Mutations at the interface of a nanobody and a Campylobacter MIP18 family-like protein

The target, a MIP18 family-like domain-containing protein from Campylobacter: MIDKIYNELSKVVDPEIGFDIVSLGLIYDVKMQGDKAIVTMTFSTKSCPLHELILEWVQNAVQNVAKECEINLVWEPAWDISMAKEEVRNQLR

The starting binder, a nanobody (VHH) of 115 residues: QLQLVESGGGLVQAGGSMRLSCAASRNADFLRSGWHRQAPGKQRELVAKIFLDGPSYADSVKGRFTISRDNTKNTVYLQMNSLKVEDTAVYYCAAMPYDDPTIYWGQGTQVTVSS

Structure prediction before any mutation:
Amino acid sequence: MIDKIYNELSKVVDPEIGFDIVSLGLIYDVKMQGDKAIVTMTFSTKSCPLHELILEWVQNAVQNVAKECEINLVWEPAWDISMAKEEVRNQLR
Amino acid sequence: QLQLVESGGGLVQAGGSMRLSCAASRNADFLRSGWHRQAPGKQRELVAKIFLDGPSYADSVKGRFTISRDNTKNTVYLQMNSLKVEDTAVYYCAAMPYDDPTIYWGQGTQVTVSS
């Protein structure tokens, strides 16, 4: 189940940066409580006007495989580029 | 669902100009449009994009390349001026429609700049 959720989340692209939110390291944790997936995640900036749209995309992606989805949006630890996969970091330098 | 087709690549002398085109298979509002390139043995890199605050460019092409969009033709362009040998690469179009969270890629078009 959790592997399927990460697969669906990897289809969601951050429209400012242009890479998927899993490869960027924006997903901090995914766990199940019964039929509900709880996704702990963050954003690369606090001031992006698209946060609500992206959260909607995340919810829809998770609900392709889980019955319910709860998003736990956090700002600690603050995201930085070192959290992204190496291949992504190399393209953003 | 969405297909992007690049055209306009080829061989050009250093100092020359070339315009790449990227035609989309359907009419869609694009949240993000961009051009990337990959030189032999190198990682793919962003060259130019159009996003909420308009066009932006990699430092290596700023002042020489211009990205633009013609919504009536569902086409994104890259005007490349003052071409250098180091601009030699396969150029890829990329776009995100507003109604789809994924990014779509074209097949690429070769640009070769000879000295």

The site centred on a target loop running from Val12 to Gly18, which offered the nonpolar side chains of Val13 and Pro15 along with backbone groups free to form hydrogen bonds. Beside it lay Pro49 and Leu50 from a second target loop and Trp57 from a helix. All structures and binding outcomes described here were predicted by computation, not measured. Residues are numbered sequentially along each chain, without an antibody numbering scheme.

In the starting binder, Leu31 of CDR1 lay against target Pro15 and Leu50, while Arg32 hydrogen-bonded to the backbone of target Pro15 and Ile17. From CDR2, Lys49 bonded to the backbone of target Glu16, and Phe51 and Leu52 together covered target Pro15, Glu16, Pro49 and Leu50. CDR3 set Met96, Pro101, Thr102 and Ile103 along a surface formed by target Lys11, Val12, Val13, Pro15 and Trp57. Framework Gln43 rested on target Asn90.

1. Carrying Leu52Ile, the binder was predicted to bind much like the starting design. Leucine at this CDR2 position had touched both Pro49 and Leu50 of the target, whereas isoleucine reached only Pro49. An aliphatic side chain of the same size apparently served about as well, even with its branch moved. Leu52 was retained.

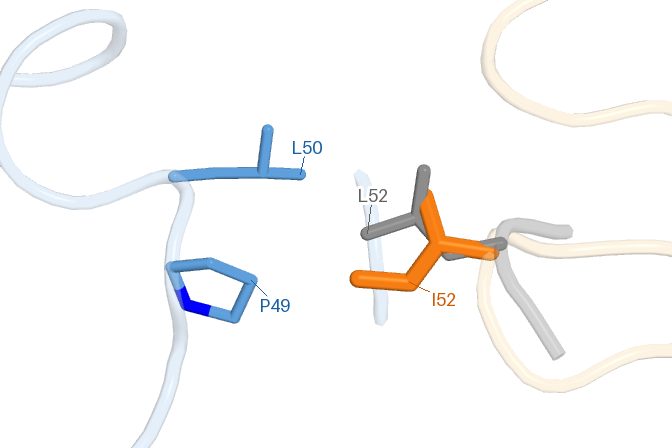
Leu52Ile beside target Pro49 and Leu50, with the old side chain in gray, the new one in orange and the target's residues in blue. Dashes in these pictures mark polar contacts in a single prediction; a bond that most other predictions lack is treated as absent in the text.

2. The Ile103Met variant was computed to bind more strongly than the starting design. Isoleucine in CDR3 had contacted target Val13, and methionine kept that contact while extending to Gly18, probably because its unbranched chain could reach farther along the loop. Binder Arg32 meanwhile gave up its own contact with target Gly18 and its hydrogen bond to Ile17. This variant became the best design so far.

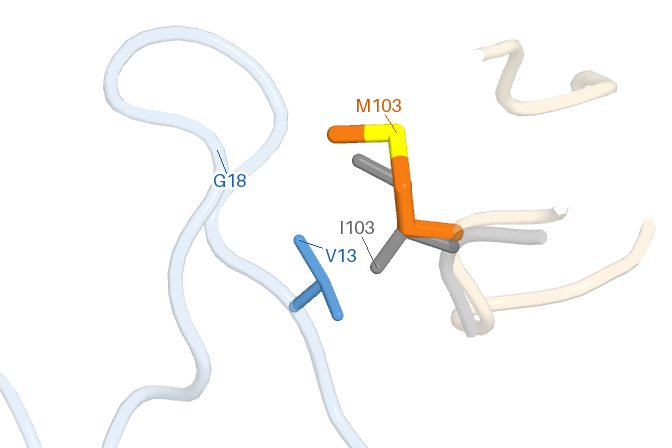
Ile103Met with target Val13 and Gly18.

3. With Arg32Tyr, binding was expected to be far poorer than for the best design so far. Arginine had lain against target Pro15 and donated a hydrogen bond to its backbone. The tyrosine variant could not be placed reliably on the target, so it offered no new contacts to read. A rigid phenol is plausibly a poor substitute for a flexible chain that delivers a guanidinium group to backbone carbonyls. Arg32 stayed.

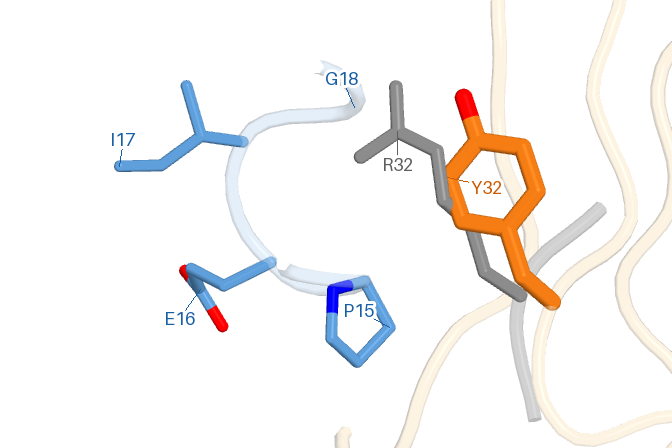
Arg32Tyr beside the target loop from Pro15 to Gly18.

4. The next step tested Asp100Ser, and the predicted effect was neutral. Aspartate in CDR3 had only grazed target Trp57, and serine did the same. The negative charge seemed to contribute little at this edge of the interface, and the mutation was not carried forward.

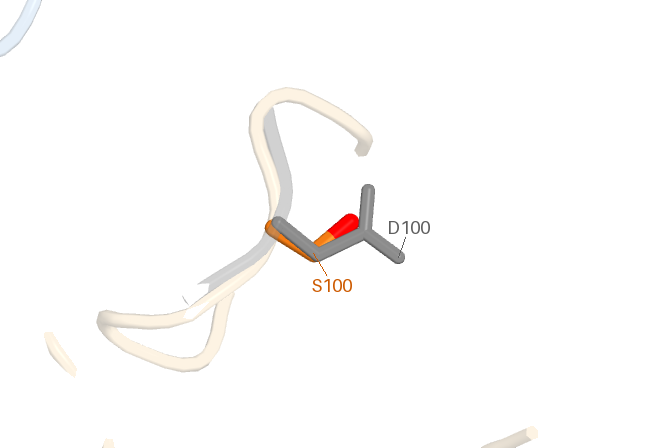
Asp100Ser, with no target residue near enough to be drawn.

5. The Pro101Val variant was predicted to bind far more weakly than the best design so far. Proline had nestled against target Val12 and Trp57 while its backbone hydrogen-bonded to that of Val13. With valine, no trustworthy complex emerged. Since valine is also small and nonpolar, the likely loss was the proline ring, which restrains the backbone and may have held CDR3 in shape for that bond. Proline was kept.

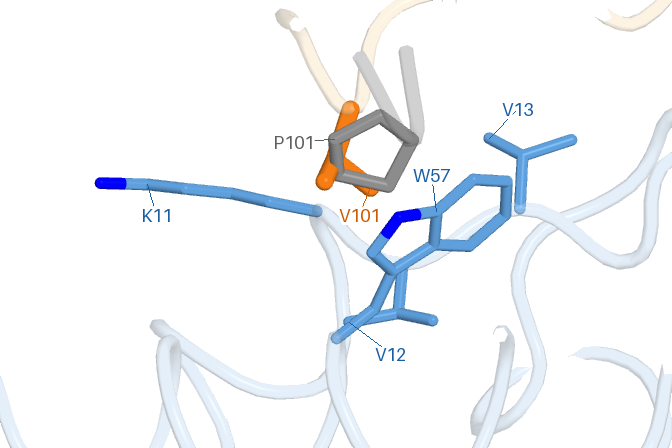
Pro101Val with target Lys11, Val12, Val13 and Trp57.

6. After Leu52Phe, the modelled binder held the target much more loosely than the best design so far did. Phenylalanine kept the contact with target Pro49 and lost the one with Leu50. Isoleucine had done the same in step 1 without penalty, so the missing contact alone did not explain the result. The aromatic ring may have been too bulky for this spot, and the mutation was dropped.

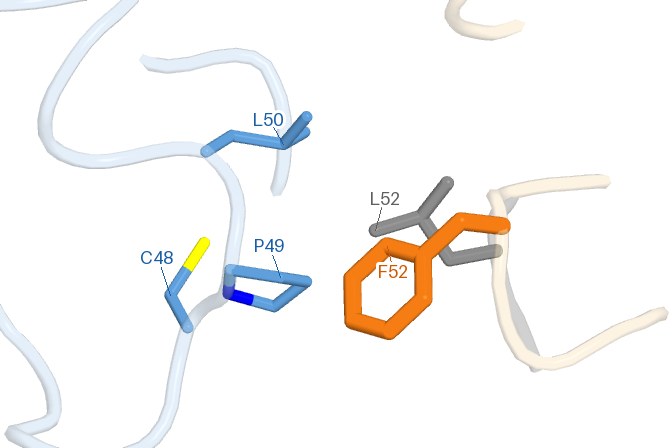
Leu52Phe beside target Cys48, Pro49 and Leu50.

7. Carrying Pro101Trp, the binder was predicted to bind far worse than the best design so far. Its position on the target became uncertain, leaving no dependable counterpart to proline's contacts with target Val12, Val13 and Trp57. Tryptophan removed the backbone restraint, as valine had, and probably added crowding as well. It was not kept.

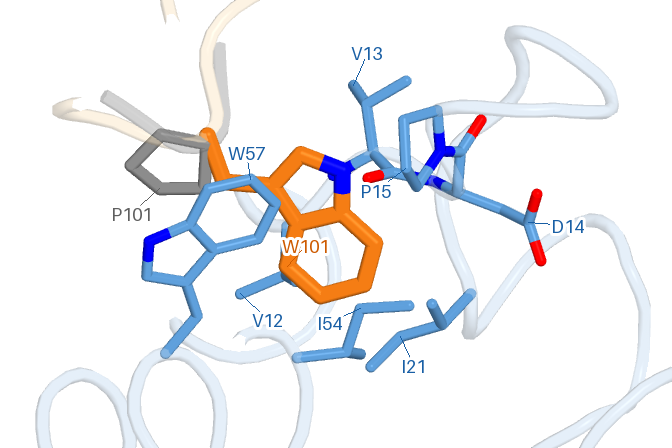
Pro101Trp laid onto the earlier design's pose, among target residues including Val12, Val13, Pro15 and Trp57.

8. The Asp100Glu variant was computed to bind about as strongly as the best design so far. Glutamate preserved the charge and added a methylene group, yet like aspartate it only brushed target Trp57. The extra reach apparently found nothing useful, and Asp100 remained.

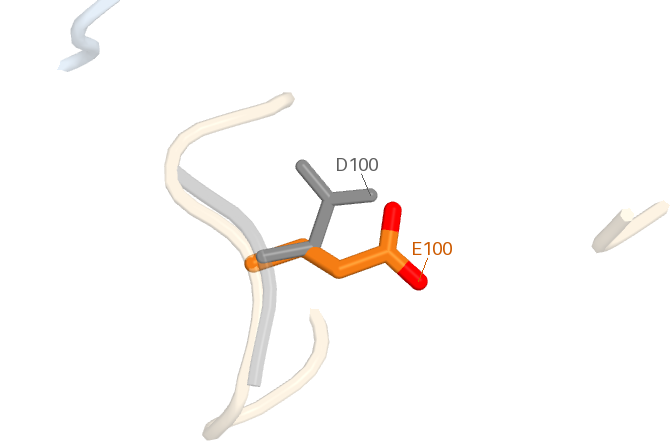
Asp100Glu, with no target residue close enough to show.

9. With Asp100Tyr, binding was expected to be poorer than for the best design so far. Tyrosine made only the same glancing contact with target Trp57, while binder Met103 lost its contact with target Val13. Given that serine and glutamate had been tolerated, the large ring may have disturbed the way CDR3 lay along the target loop. The mutation was set aside.

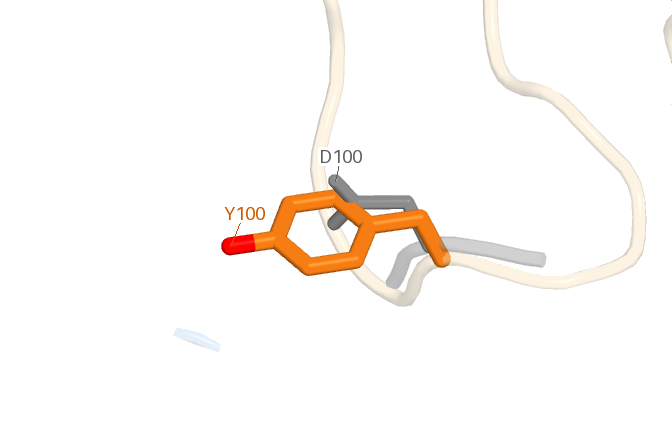
Asp100Tyr, with no target residue within drawing distance.

10. Phe51Lys and Leu52Met were tested together, and the predicted verdict was a large loss. The original CDR2 pair had covered target Pro15, Glu16, Pro49 and Leu50, but the double mutant had no reliable binding position. Putting a charged lysine over mostly nonpolar surface was a plausible cause, although its effect could not be separated from that of the methionine. Neither was kept.

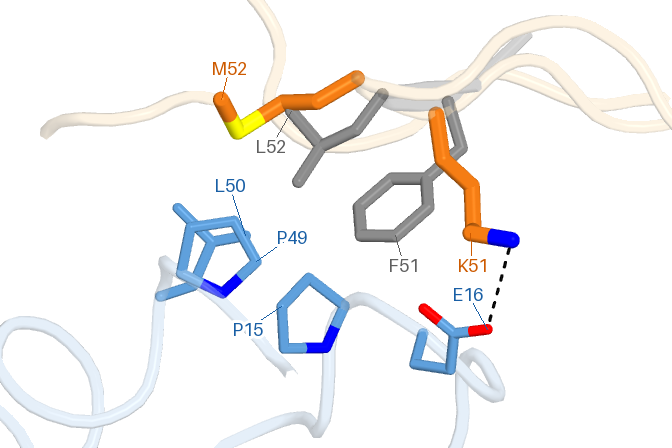
Phe51Lys and Leu52Met with target Pro15, Glu16, Pro49 and Leu50.

11. The variant with Phe51Leu and Thr102Ile was predicted to show far weaker binding than the best design so far. Leu51 still met target Pro15 and Glu16 but lost phenylalanine's contact with Leu50, and binder Leu52 came away from target Pro49. Thr102 had skimmed target Lys11 and Val13, and isoleucine skimmed only Lys11. The thinner CDR2 packing suggested that the phenyl ring helped bridge the two target loops, though neither mutation was tested alone. Both were dropped.

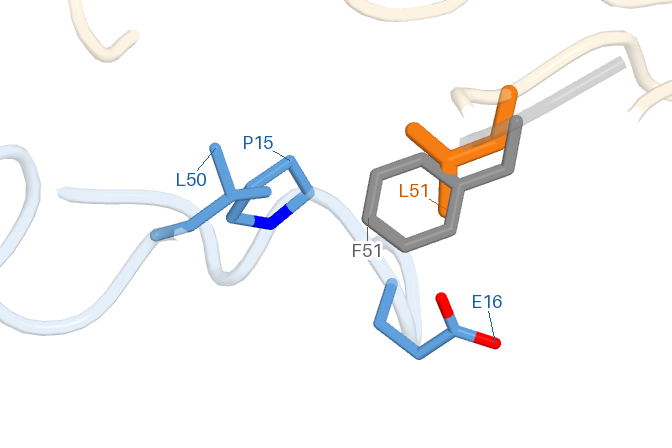
Phe51Leu with target Pro15, Glu16 and Leu50.

12. After Arg32Met and Pro101Leu, the binder's computed hold on the target was much looser than that of the best design so far. The original residues had hydrogen-bonded to the target backbone at Pro15 and Val13, respectively, and the variant gave no credible complex. Methionine lacks arginine's side-chain donors and leucine lacks proline's ring, so either change could have been responsible. The pair was discarded.

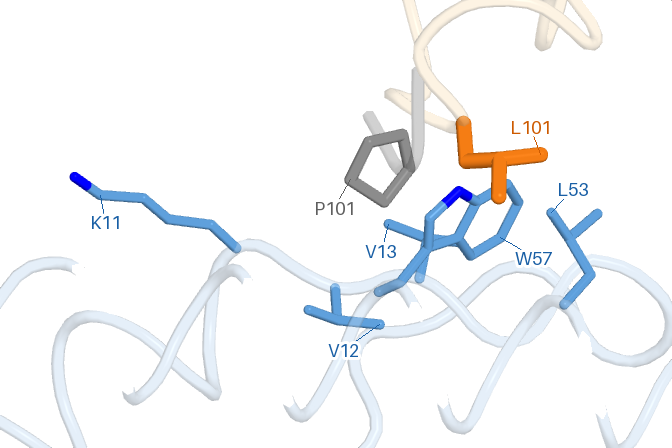
Pro101Leu laid onto the earlier design's pose, with target Lys11, Val12, Val13, Leu53 and Trp57.

13. Carrying Leu31Ile and Tyr98Asn, the binder was predicted to bind better than the best design so far. In CDR1, Leu31 had touched target Pro15 and Leu50, whereas isoleucine touched Pro15 and Trp57. In CDR3, tyrosine and asparagine alike made only slight contact with target Leu53 and Trp57. The gain could have come from a better nonpolar fit at 31, from removing a large and little-used ring at 98, or from both. The two mutations joined Met103 in the new best design so far.

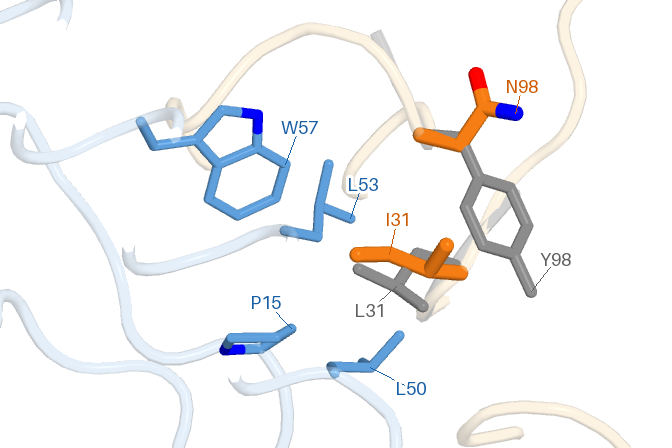
Leu31Ile and Tyr98Asn with target Pro15, Leu50, Leu53 and Trp57.

14. The Leu52Ser variant was computed to bind far less strongly than the best design so far. Leucine had covered target Pro49 and Leu50, and with serine the binder could not be positioned with any certainty. A short polar side chain presumably left that hydrophobic patch uncovered. Together with steps 1 and 6, this pointed to a need for a medium-sized aliphatic residue, and Leu52 stayed.

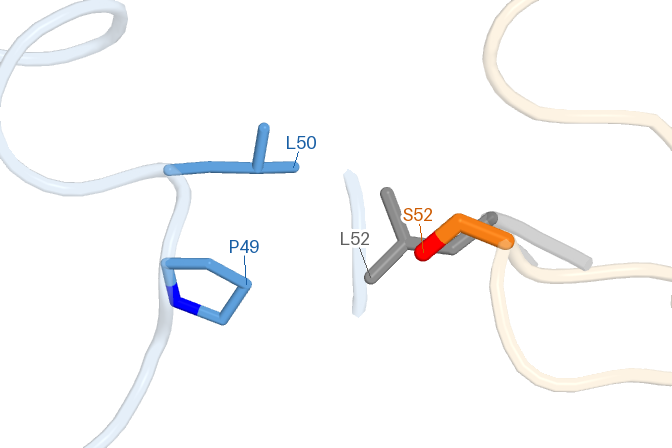
Leu52Ser laid onto the earlier design's pose, beside target Pro49 and Leu50.

15. With Arg32Glu and Leu52Val, binding was expected to be far poorer. In the best design so far, Arg32 bonded to the backbone of both Pro15 and Glu16 of the target, and Leu52 lay on target Pro49 and Leu50. The variant yielded no dependable arrangement. A carboxylate cannot donate those bonds and might be repelled by the acidic target loop, while valine shortens the nonpolar reach at 52. Their separate contributions were unknown, and neither was retained.

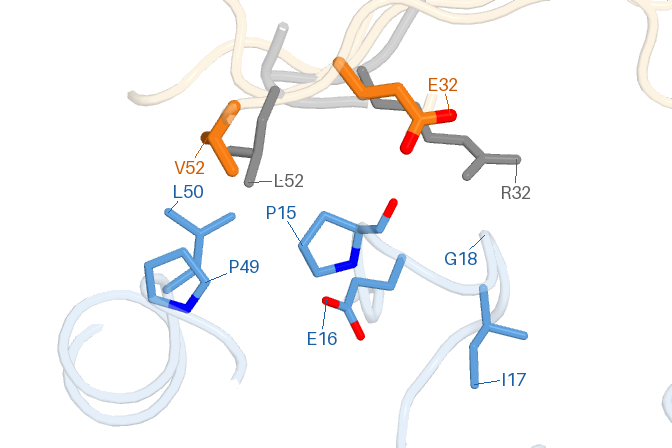
Arg32Glu and Leu52Val with target Pro15 to Gly18, Pro49 and Leu50.

16. The next step tested Pro97Thr, and the predicted verdict was a gain. Proline and threonine at this CDR3 position both made only marginal contact with target Trp57, so the contacts did not explain the improvement. Releasing the proline's restraint may have let the loop settle more comfortably. Thr97 was carried forward in the new best design so far.

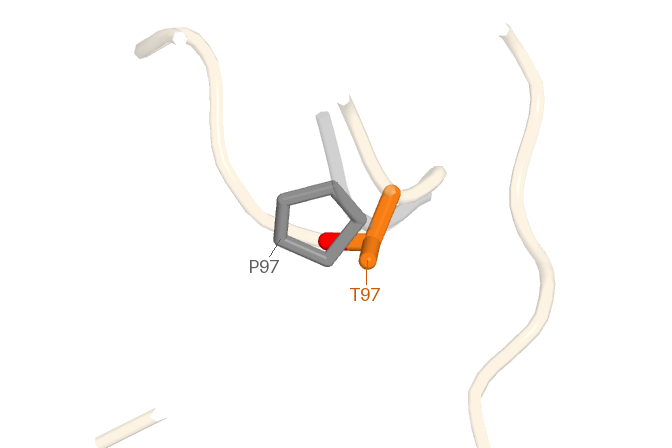
Pro97Thr, with no target residue near enough to appear.

17. The variant with Phe51Arg and Pro101Leu was predicted to bind far more weakly than the best design so far. Phe51 had spanned target Pro15, Glu16 and Leu50, and Pro101 had engaged target Val12, Val13 and Trp57. With both replaced, the binding geometry was unresolved. A charge in the CDR2 contact and a less restrained CDR3 were both plausible causes, and the pair was rejected.

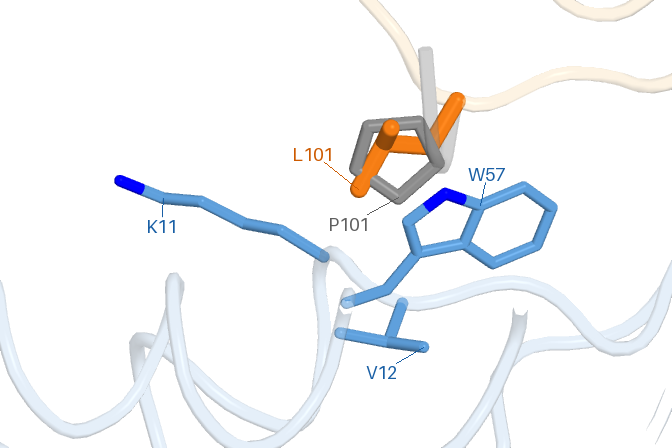
Pro101Leu with target Lys11, Val12 and Trp57.

18. After Arg32Tyr and Asp100Glu, the modelled binder held the target more loosely than the best design so far did. Tyrosine rested on target Gly18 and lacked arginine's hydrogen bonds to Pro15 and Glu16, while binder residue 100 still only grazed target Trp57. New framework contacts, from Gln43 to target Glu87 and from the Leu46 backbone to target Gln91, apparently did not compensate. Steps 3 and 8 made tyrosine the likelier cause, though it was unclear why the loss was milder than in step 3. Neither mutation was kept.

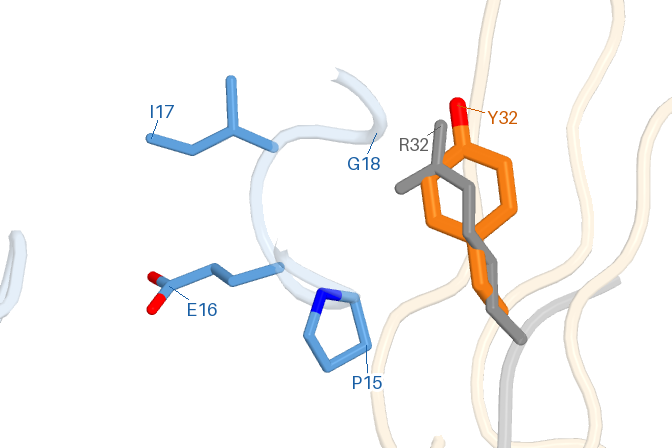
Arg32Tyr with target Pro15, Glu16, Ile17 and Gly18.

19. Carrying Met96Leu, the binder was predicted to bind worse than the best design so far. Leucine in CDR3 met the same target residues as methionine, namely Val13, Pro15 and Trp57. Binder Arg32 and Thr102 even gained packing against target Gly18 and Lys11, respectively, so the contacts did not account for the loss. The flexible, unbranched methionine may simply have fitted the space better, and it was retained.

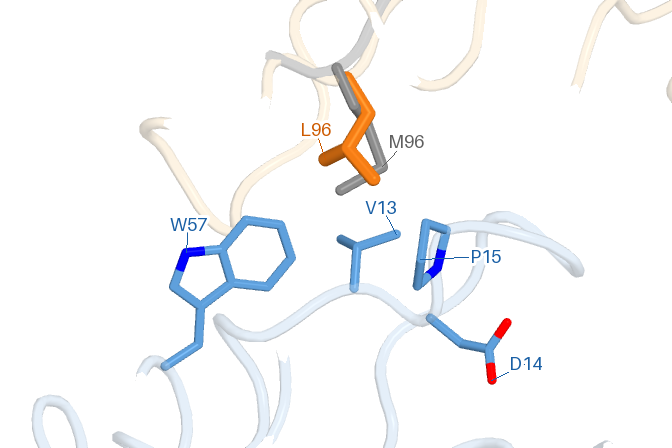
Met96Leu with target Val13, Asp14, Pro15 and Trp57.

The best design overall carried Leu31Ile, Pro97Thr, Tyr98Asn and Ile103Met. It was predicted to bind far better than the starting design, and its interface was modelled with confidence.

Its sequence: QLQLVESGGGLVQAGGSMRLSCAASRNADFIRSGWHRQAPGKQRELVAKIFLDGPSYADSVKGRFTISRDNTKNTVYLQMNSLKVEDTAVYYCAAMTNDDPTMYWGQGTQVTVSS

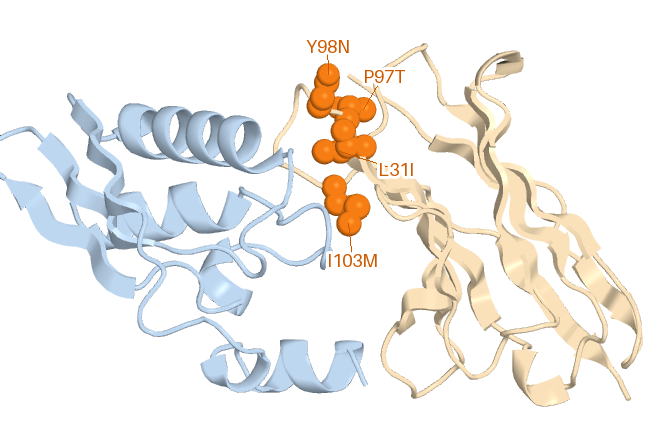
The whole final complex, with the target in pale blue, the binder in pale orange and the side chains that differ from the start as orange spheres.

Overall, the predictions favored a binder that hydrogen-bonded to the target backbone around Pro15 and covered the neighbouring hydrophobic surface with well-fitting nonpolar side chains. In the final model, binder Arg32 bonded to target Pro15 and Glu16, binder Lys49 (never varied) to target Glu16, and the backbone of binder Pro101 to target Val13. Around those bonds, the binder's Ile31 and Phe51 each lay across target Pro15 and Leu50, its Leu52 covered target Pro49 and Leu50, its Met96 sat among target Val13, Pro15 and Trp57, and its Met103 reached target Gly18.

The clearest preferences in the binder were for arginine at 32, proline at 101, leucine or isoleucine at 52, and methionine at 96 and 103. Phenylalanine at 51, isoleucine at 31 and asparagine at 98 also appeared favored, but only on the evidence of paired mutations. The fringe of CDR3 allowed more freedom, with threonine preferred to proline at 97 and aspartate, serine or glutamate accepted at 100. The predictions argued against giving up the arginine at 32 or the proline at 101, against a bulky aromatic or small polar residue at 52, against tyrosine at 100 and, less certainly, against a smaller or charged side chain at 51.